# Designing a minibinder against the bacterial Killer protein

Killer protein, the target: MSIRSFASKATETLFRTGRHKDFSGIAKVAVRKLDMLEAATVLQDLRSPPANHLEALKGDRAGQHSIRINDQFRICFIWGSSGPEQVEIVDYH

Starting binder: SLDELAEGFFAAGERIYDHAAERRGPAAGVEAALRYLDDLRSFPGETRRFLESTRHYRDFVAFVRRKRAAAQ

Modelled complex:
């Protein structure tokens, strides 16, 4: 389902162009994971491949999910009825 | 089922090619599809071997090869 909104302009720029200076070291992996997010038809599609480590988030991000880019970065999103919303690459330390 | 997993995984692979190629051109589509094939390594070995034995896998590999040839 098409991504409905981004929570950061940097993530949107990376997705649309394939490049952004904030993400230069992870750009190809991050764009591939964003393409997977857009290609998903139901949330469970994102459990494959297993390296996505699909996770329901808690605390300040309750109601969101994430998929893994690497040990440092994840993509966080709301799985909305019309597609992914508030899509954002987040630095997890 | 494992056959449903294979069908869904490789159908998503073609959609990933299509989205990447539309936004960033055919070479980007090929790169995205090849990296998606590499993601098979994250499946457990028995599941990976099954997926690689399917018609869906062979059809997707052939799809990627055709797109790669066309982009050269």
């Amino acid at each position: 389902m098409s991504i409905r909104s981004f929570a950061s302009k940097a993530t949107e720029t990376l997705f649309r162009t394939g490049r952004h200076k904030d993400f230069s070291g992870i750009a190809k992996v991050a764009v591939r994971k964003l393409d997977m997010l857009e290609a998903a038809t139901v949330l469970q599609d994102l459990r494959s491949p297993p390296a996505n480590h699909l996770e329901a988030l808690k605390g300040d991000r309750a109601g969101q999910h994430s998929i893994r880019i690497n040990d440092q970065f994840r993509i966080c999103f709301i799985w909305g009825s019309s597609g992914p919303e508030q899509v954002e690459i987040v630095d997890y330390h | 089922s494992l056959d449903e997993l294979a069908e869904g995984f490789f159908a998503a692979g073609e959609r990933i090619y299509d989205h990447a190629a539309e936004r960033r051109g055919p070479a980007a589509g090929v790169e995205a599809a090849l990296r998606y094939l590499d993601d098979l390594r994250s499946f457990p070995g028995e599941t990976r071997r099954f997926l690689e034995s399917t018609r869906h896998y062979r059809d997707f590999v052939a799809f990627v090869r055709r797109k790669r040839a066309a982009a050269q």

All structures here are computed, and every verdict on binding is a prediction from a modelled interface, not a measurement.

## 1. Y36W and D39E

What happens when two residues in the binder's second helix grow larger, through Y36W and D39E?

Result: The variant is predicted to bind far worse than the starting design, which remains the incumbent. Binder Tyr36 originally rests against target Met36, while binder Asp39 forms a salt bridge with target Arg32 and touches Pro49. The variant cannot be placed reliably on the target. The larger side chains may not fit, but neither can be blamed alone.

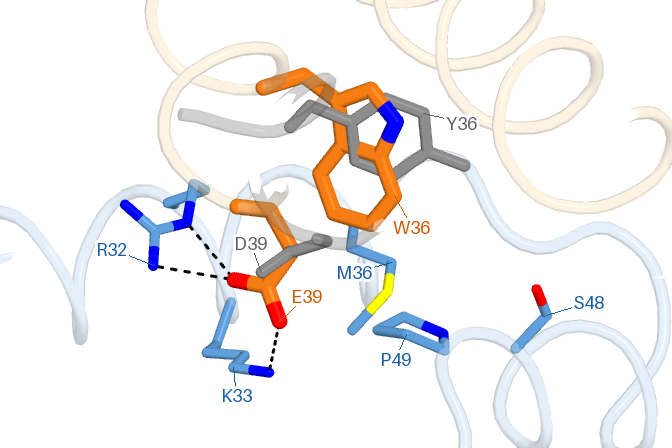
Y36W and D39E, with old side chains gray, new ones orange, and target Arg32, Lys33, Met36, Ser48 and Pro49 blue. Throughout, dashed lines are the polar contacts of just the one model drawn; the text follows the consensus of the predictions, so the two can differ.

## 2. D39M

Can an uncharged methionine stand in for that same aspartate, as D39M?

Result: This replacement comes out far behind in the prediction and is dropped. No dependable bound arrangement emerges. Methionine cannot form the salt bridge to target Arg32, which suggests that the charge pair helps position the second helix.

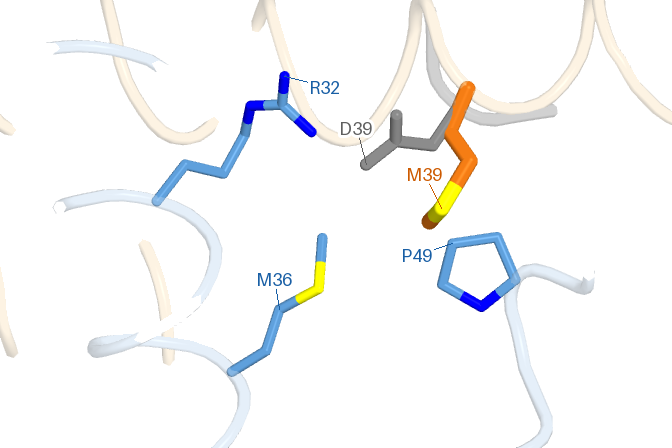
D39M laid onto the incumbent's pose, near target Arg32, Met36 and Pro49.

## 3. F43V

How does the binder respond to F43V, in the loop after its second helix?

Result: The modelled interaction gets much weaker, so Phe43 stays. Its ring lies against target Ser48, Pro49 and Pro50, whereas the valine variant has no clear placement. Aromatic rings often stack well on proline, and a short, branched valine probably cannot cover the same surface.

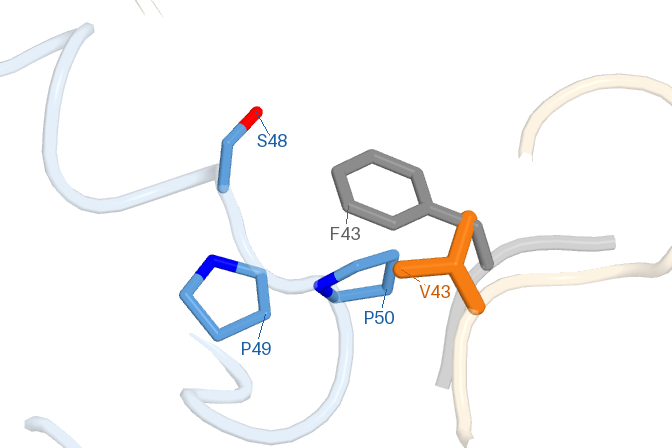
F43V superimposed on the incumbent's pose, beside target Ser48, Pro49 and Pro50.

## 4. A20V

What does a little more bulk do in the binder's first helix, with A20V?

Result: A20V is predicted to be beneficial and enters the incumbent. Alanine only grazes target Asp35, while valine packs against it, plausibly filling a small gap. Elsewhere, binder Arg15 gains contact with target Thr41 and a salt bridge to Asp45. Binder Ile16 loses target Asp35, and binder Glu31 loses its salt bridge to target Lys28, so the benefit may reflect a wider adjustment.

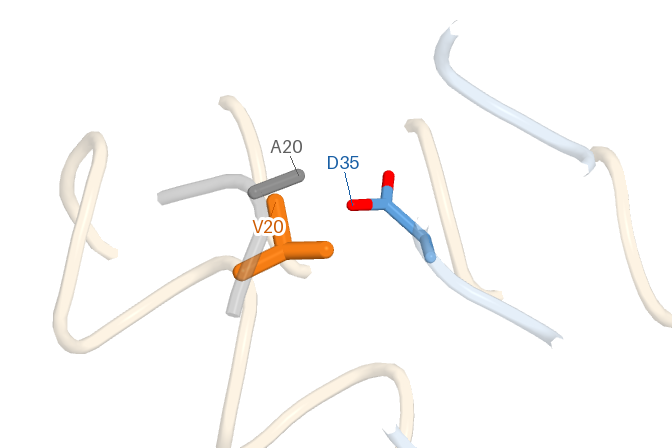
A20V next to target Asp35.

## 5. F43Q

With Val20 in place, does the binder's loop accept a polar side chain, F43Q?

Result: The variant is far inferior by the score and is set aside. Its position on the target is uncertain. Glutamine reaches farther than valine, but its amide is presumably a poor substitute for a broad ring against target Pro49 and Pro50.

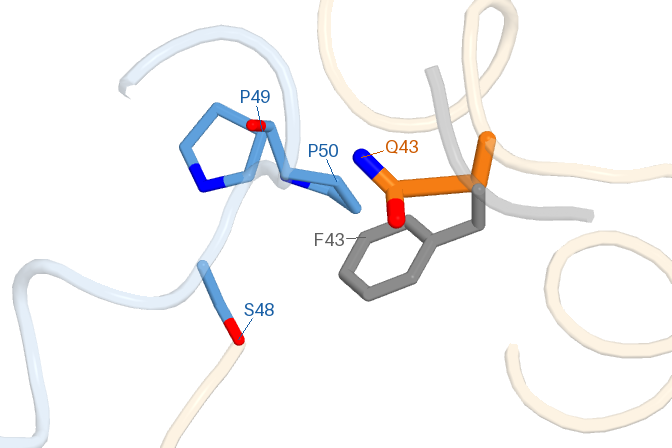
F43Q laid onto the incumbent's pose, with target Ser48, Pro49 and Pro50.

## 6. R23H and F43W

What follows from pairing R23H in the first helix with F43W in the loop?

Result: The pair is predicted to be strongly deleterious, and neither is kept. In the incumbent, binder Arg23 leans on target Phe15 and forms a salt bridge with Asp35. Histidine is shorter and mostly uncharged, while tryptophan enlarges the ring facing the target prolines. Either could matter, and there is no trustworthy model of the complex to separate them.

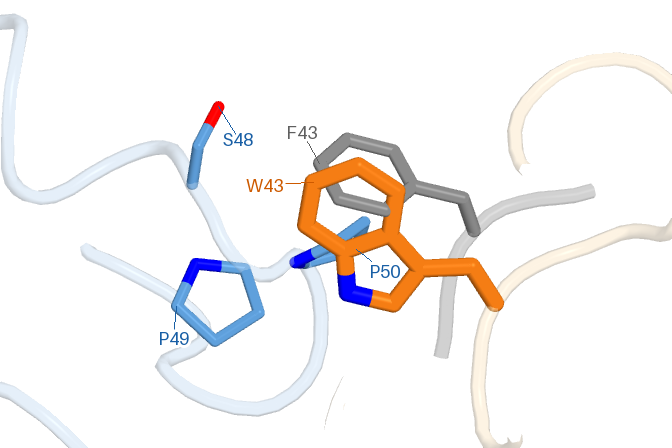
F43W overlaid on the incumbent's pose, near target Ser48, Pro49 and Pro50.

## 7. H19R

How does a longer, positively charged side chain fare in the first helix, as H19R?

Result: The variant is predicted to bind better and becomes the incumbent. Binder His19 sits against target Glu38 and Ala39. Arginine keeps the Glu38 contact, gives up Ala39 and donates a hydrogen bond to target Ser2. Its extra reach may account for the gain.

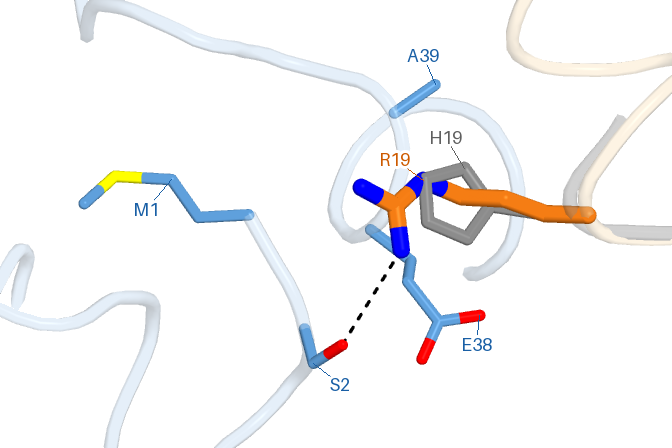
H19R among target Met1, Ser2, Glu38 and Ala39.

## 8. R15M

One helical turn away, what is the effect of removing a charge with R15M?

Result: The modelled interaction becomes much weaker, and Arg15 is retained. This arginine hydrogen-bonds to the backbone of target Ala39, touches Thr41 and pairs with Asp45. Methionine merely rests on Ala39. The site appears to need the polar end of arginine as well as a long chain.

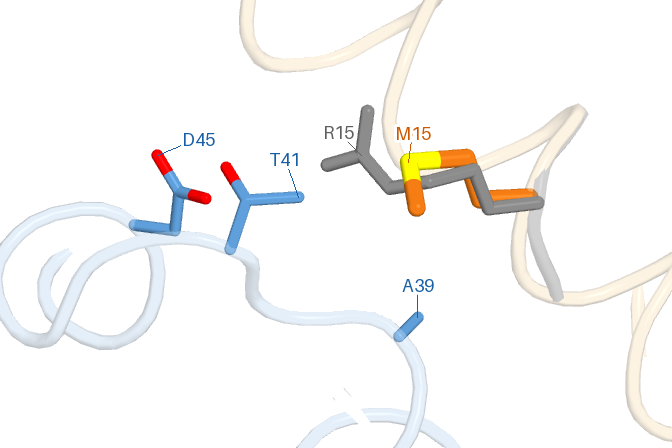
R15M beside target Ala39, Thr41 and Asp45.

## 9. A12H and R24K

What happens when A12H in the first helix accompanies R24K in the following loop?

Result: The variant comes out far ahead in the prediction, and both replacements carry forward. Binder Ala12 scarcely reaches target Ala39. Histidine nestles against target Met36, Ala39, Ala40 and Asp45 and hydrogen-bonds to the Met36 backbone. Binder residue 24 only brushes target Phe15 and Val31, as either arginine or lysine. Binder Arg19 and Arg35 also gain contact with target Ala39 and Arg32, respectively. The contacts point toward His12 filling unused space, although the replacements are not tested separately.

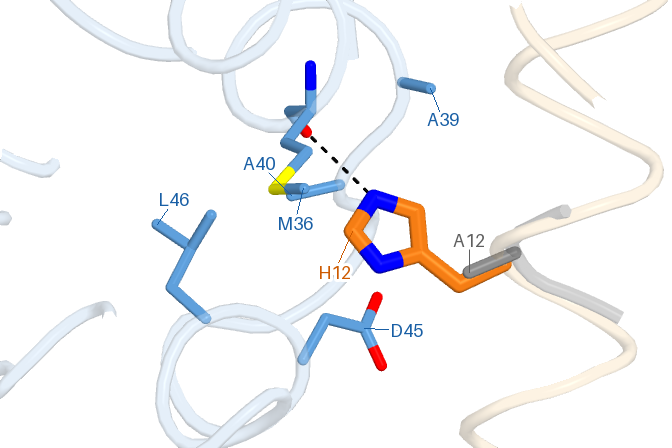
A12H with target Met36, Ala39, Ala40, Asp45 and Leu46.

## 10. I16Y

Does an aromatic ring suit position 16 of the binder's first helix, through I16Y?

Result: Predicted binding is far worse, so the incumbent stands. Binder Ile16 now lies against target Asp35, Met36 and Ala39, and tyrosine loses Ala39. Binder Ser42 also parts from target Ala51, although binder Arg23 gains a hydrogen bond to the backbone of target Phe15. The bulky ring may shift how the binder sits.

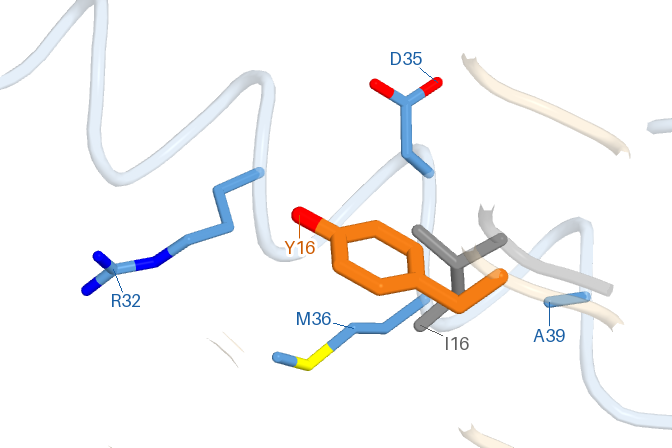
I16Y near target Arg32, Asp35, Met36 and Ala39.

## 11. S42A and F43P

What do S42A and F43P do where the binder's second helix runs into the loop?

Result: Together they are far inferior by the score and are discarded. Binder Ser42 touches target Ala51, and binder Phe43 covers target Ser48 through Pro50, but neither new residue keeps a consistent contact. Binder Tyr36 picks up target Ser48 and Pro49, while binder Phe9, His12 and Ile16 each lose some packing. Losing the ring is a plausible cause, though the missing hydroxyl or proline's rigid backbone could contribute.

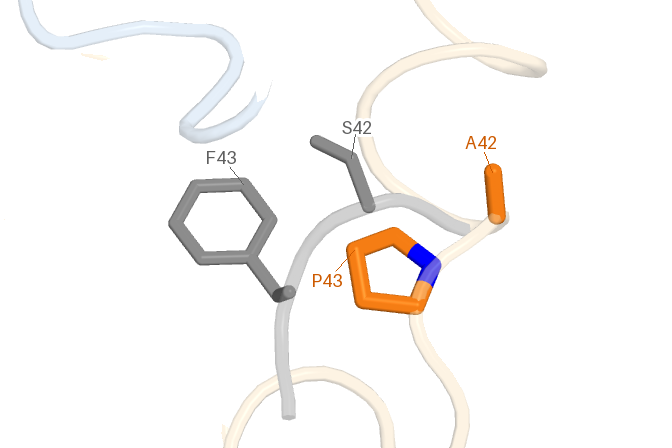
S42A and F43P, with the old binder laid onto the new pose and no target residue near enough to draw.

## 12. R19H

Now that the binder carries His12 and Lys24, what does reverting position 19 with R19H do?

Result: The reversal is predicted to be roughly neutral, and the incumbent keeps Arg19. Histidine gives up the hydrogen bond to target Ser2, retains Ala39 and adds Glu38. These contacts may offset each other, and arginine's earlier advantage seems to depend on the surrounding sequence.

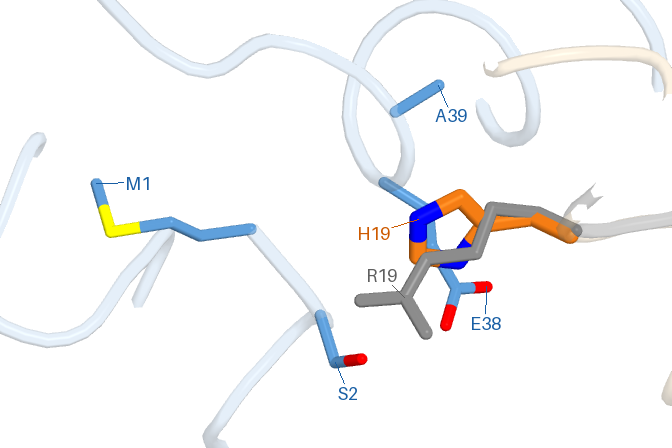
R19H beside target Met1, Ser2, Glu38 and Ala39.

## 13. Y36W and F43K

How does Y36W in the second helix fare alongside F43K in the loop?

Result: This variant falls far behind in the prediction and is not adopted. It has no reliable docked arrangement. Lysine puts a flexible, charged chain where a ring meets the target prolines, and tryptophan may crowd target Met36. Since Y36W again has a partner, its own effect is unresolved.

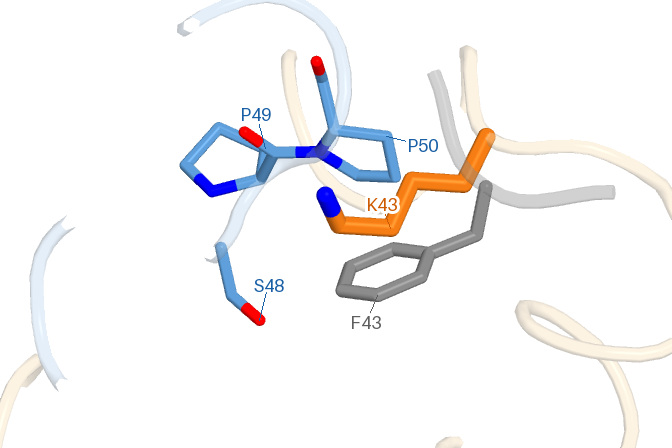
F43K placed on the incumbent's pose, by target Ser48, Pro49 and Pro50.

## 14. H12R

What changes if the first helix presents an arginine at position 12, as H12R?

Result: H12R is predicted to be strongly deleterious, so His12 stays. Arginine forms a salt bridge with target Asp45 but forfeits the backbone hydrogen bond to Met36 and the packing against Met36, Ala39 and Ala40. Binder Arg19 and Arg35 lose contacts too. A compact, well-seated ring is apparently worth more here than a new charge pair.

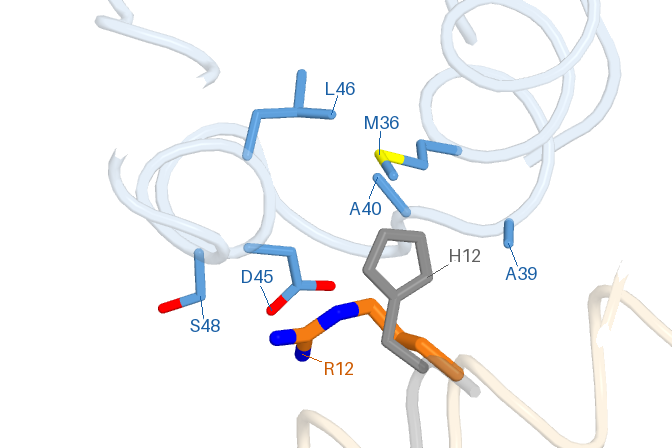
H12R with target Met36, Ala39, Ala40, Asp45, Leu46 and Ser48.

## 15. I16M and F43W

What comes of two conservative replacements, I16M in the first helix and F43W in the loop?

Result: The modelled interaction gets much weaker, and the incumbent is unchanged. Binder Met16 still meets target Asp35, Met36 and Ala39, and binder Trp43 still meets target Ser48, Pro49 and Pro50. The contacts therefore do not explain the drop or show which replacement causes it.

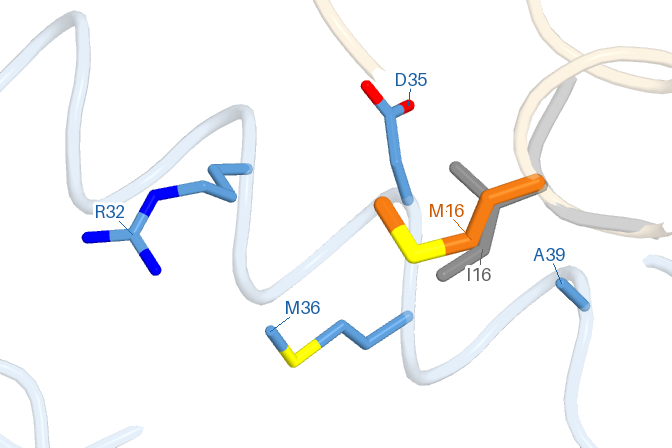
I16M next to target Arg32, Asp35, Met36 and Ala39.

## 16. F43L

Can leucine, hydrophobic but not aromatic, serve in the binder's loop as F43L?

Result: The variant is predicted to bind far worse, and Phe43 remains. Leucine holds on to target Pro50 but misses Ser48 and Pro49. Binder Phe9, His12 and Ile16 also lose target Pro49, Ala40 and Asp35, respectively. This suggests that the phenyl ring helps seat the first helix as well as its own loop.

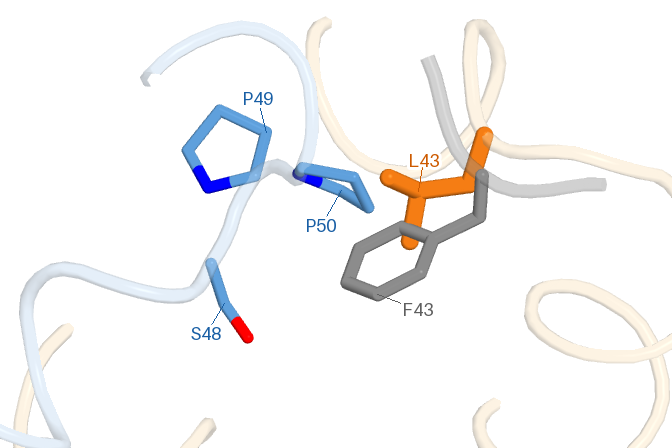
F43L beside target Ser48, Pro49 and Pro50.

## 17. R35Q

What does removing a positive charge from the second helix do, with R35Q?

Result: The variant is about level by the score, and the incumbent keeps Arg35. That arginine touches target Arg32 and lies near the similarly charged target Lys28. Glutamine preserves the packing without the charge, so any repulsion is probably minor or offset.

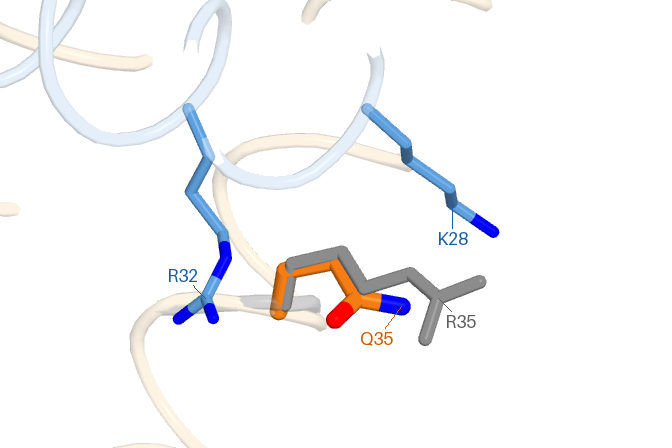
R35Q near target Lys28 and Arg32.

## 18. F9W

How does a larger ring behave early in the binder's first helix, as F9W?

Result: F9W comes out behind in the prediction and is not kept. Tryptophan touches target Ser48 and Pro49, just as phenylalanine does. However, binder Asp39 loses target Pro49 and binder Ser42 loses target Ala51, so the added bulk may nudge the second helix away.

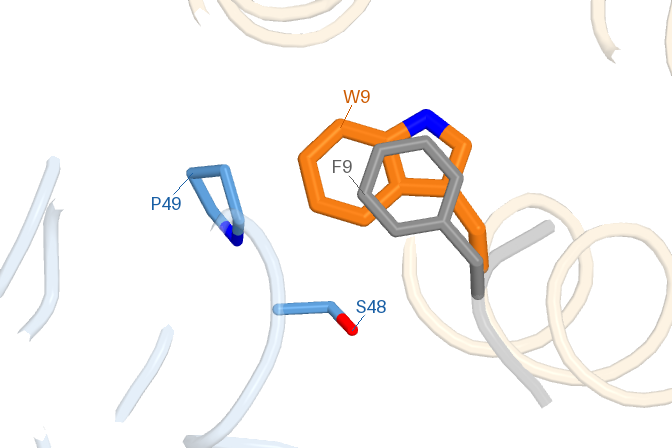
F9W alongside target Ser48 and Pro49.

## The final design and what the target favors

The best design carries A12H, H19R, A20V and R24K. It is predicted to bind far better than the start, and its interface is modelled with confidence.

Final binder: SLDELAEGFFAHGERIYDRVAERKGPAAGVEAALRYLDDLRSFPGETRRFLESTRHYRDFVAFVRRKRAAAQ

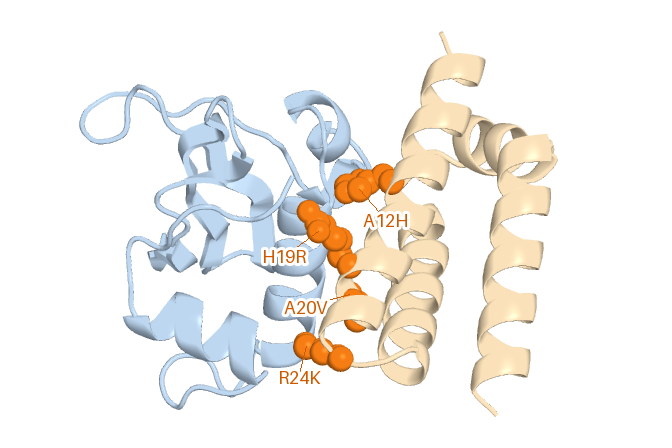
The final complex, with the target pale blue, the binder pale orange and side chains that differ from the start as orange spheres.

Against the target's Ser48, Pro49 and Pro50, the predictions favor phenylalanine at binder positions 9 and 43. Every variant lacking Phe43 falls far behind, including the lone valine, glutamine and leucine replacements. Tryptophan at position 9 carries a milder penalty.

Along the target stretch from Asp35 to Asp45, they favor a closely fitted first helix. Binder His12 and Arg15 supply hydrogen bonds to the target backbone, while Ile16 and Val20 supply branched, nonpolar packing. Arginine at 12, methionine at 15 and tyrosine at 16 are all strongly disfavored.

On the second helix, the predictions favor binder Asp39 opposite target Arg32, where methionine fares poorly. Binder Arg23, Tyr36 and Ser42 also touch the target and are reasonable to keep, though each is changed only in combination. Binder positions 19 and 35 look more tolerant, accepting histidine and glutamine, respectively, with little predicted change.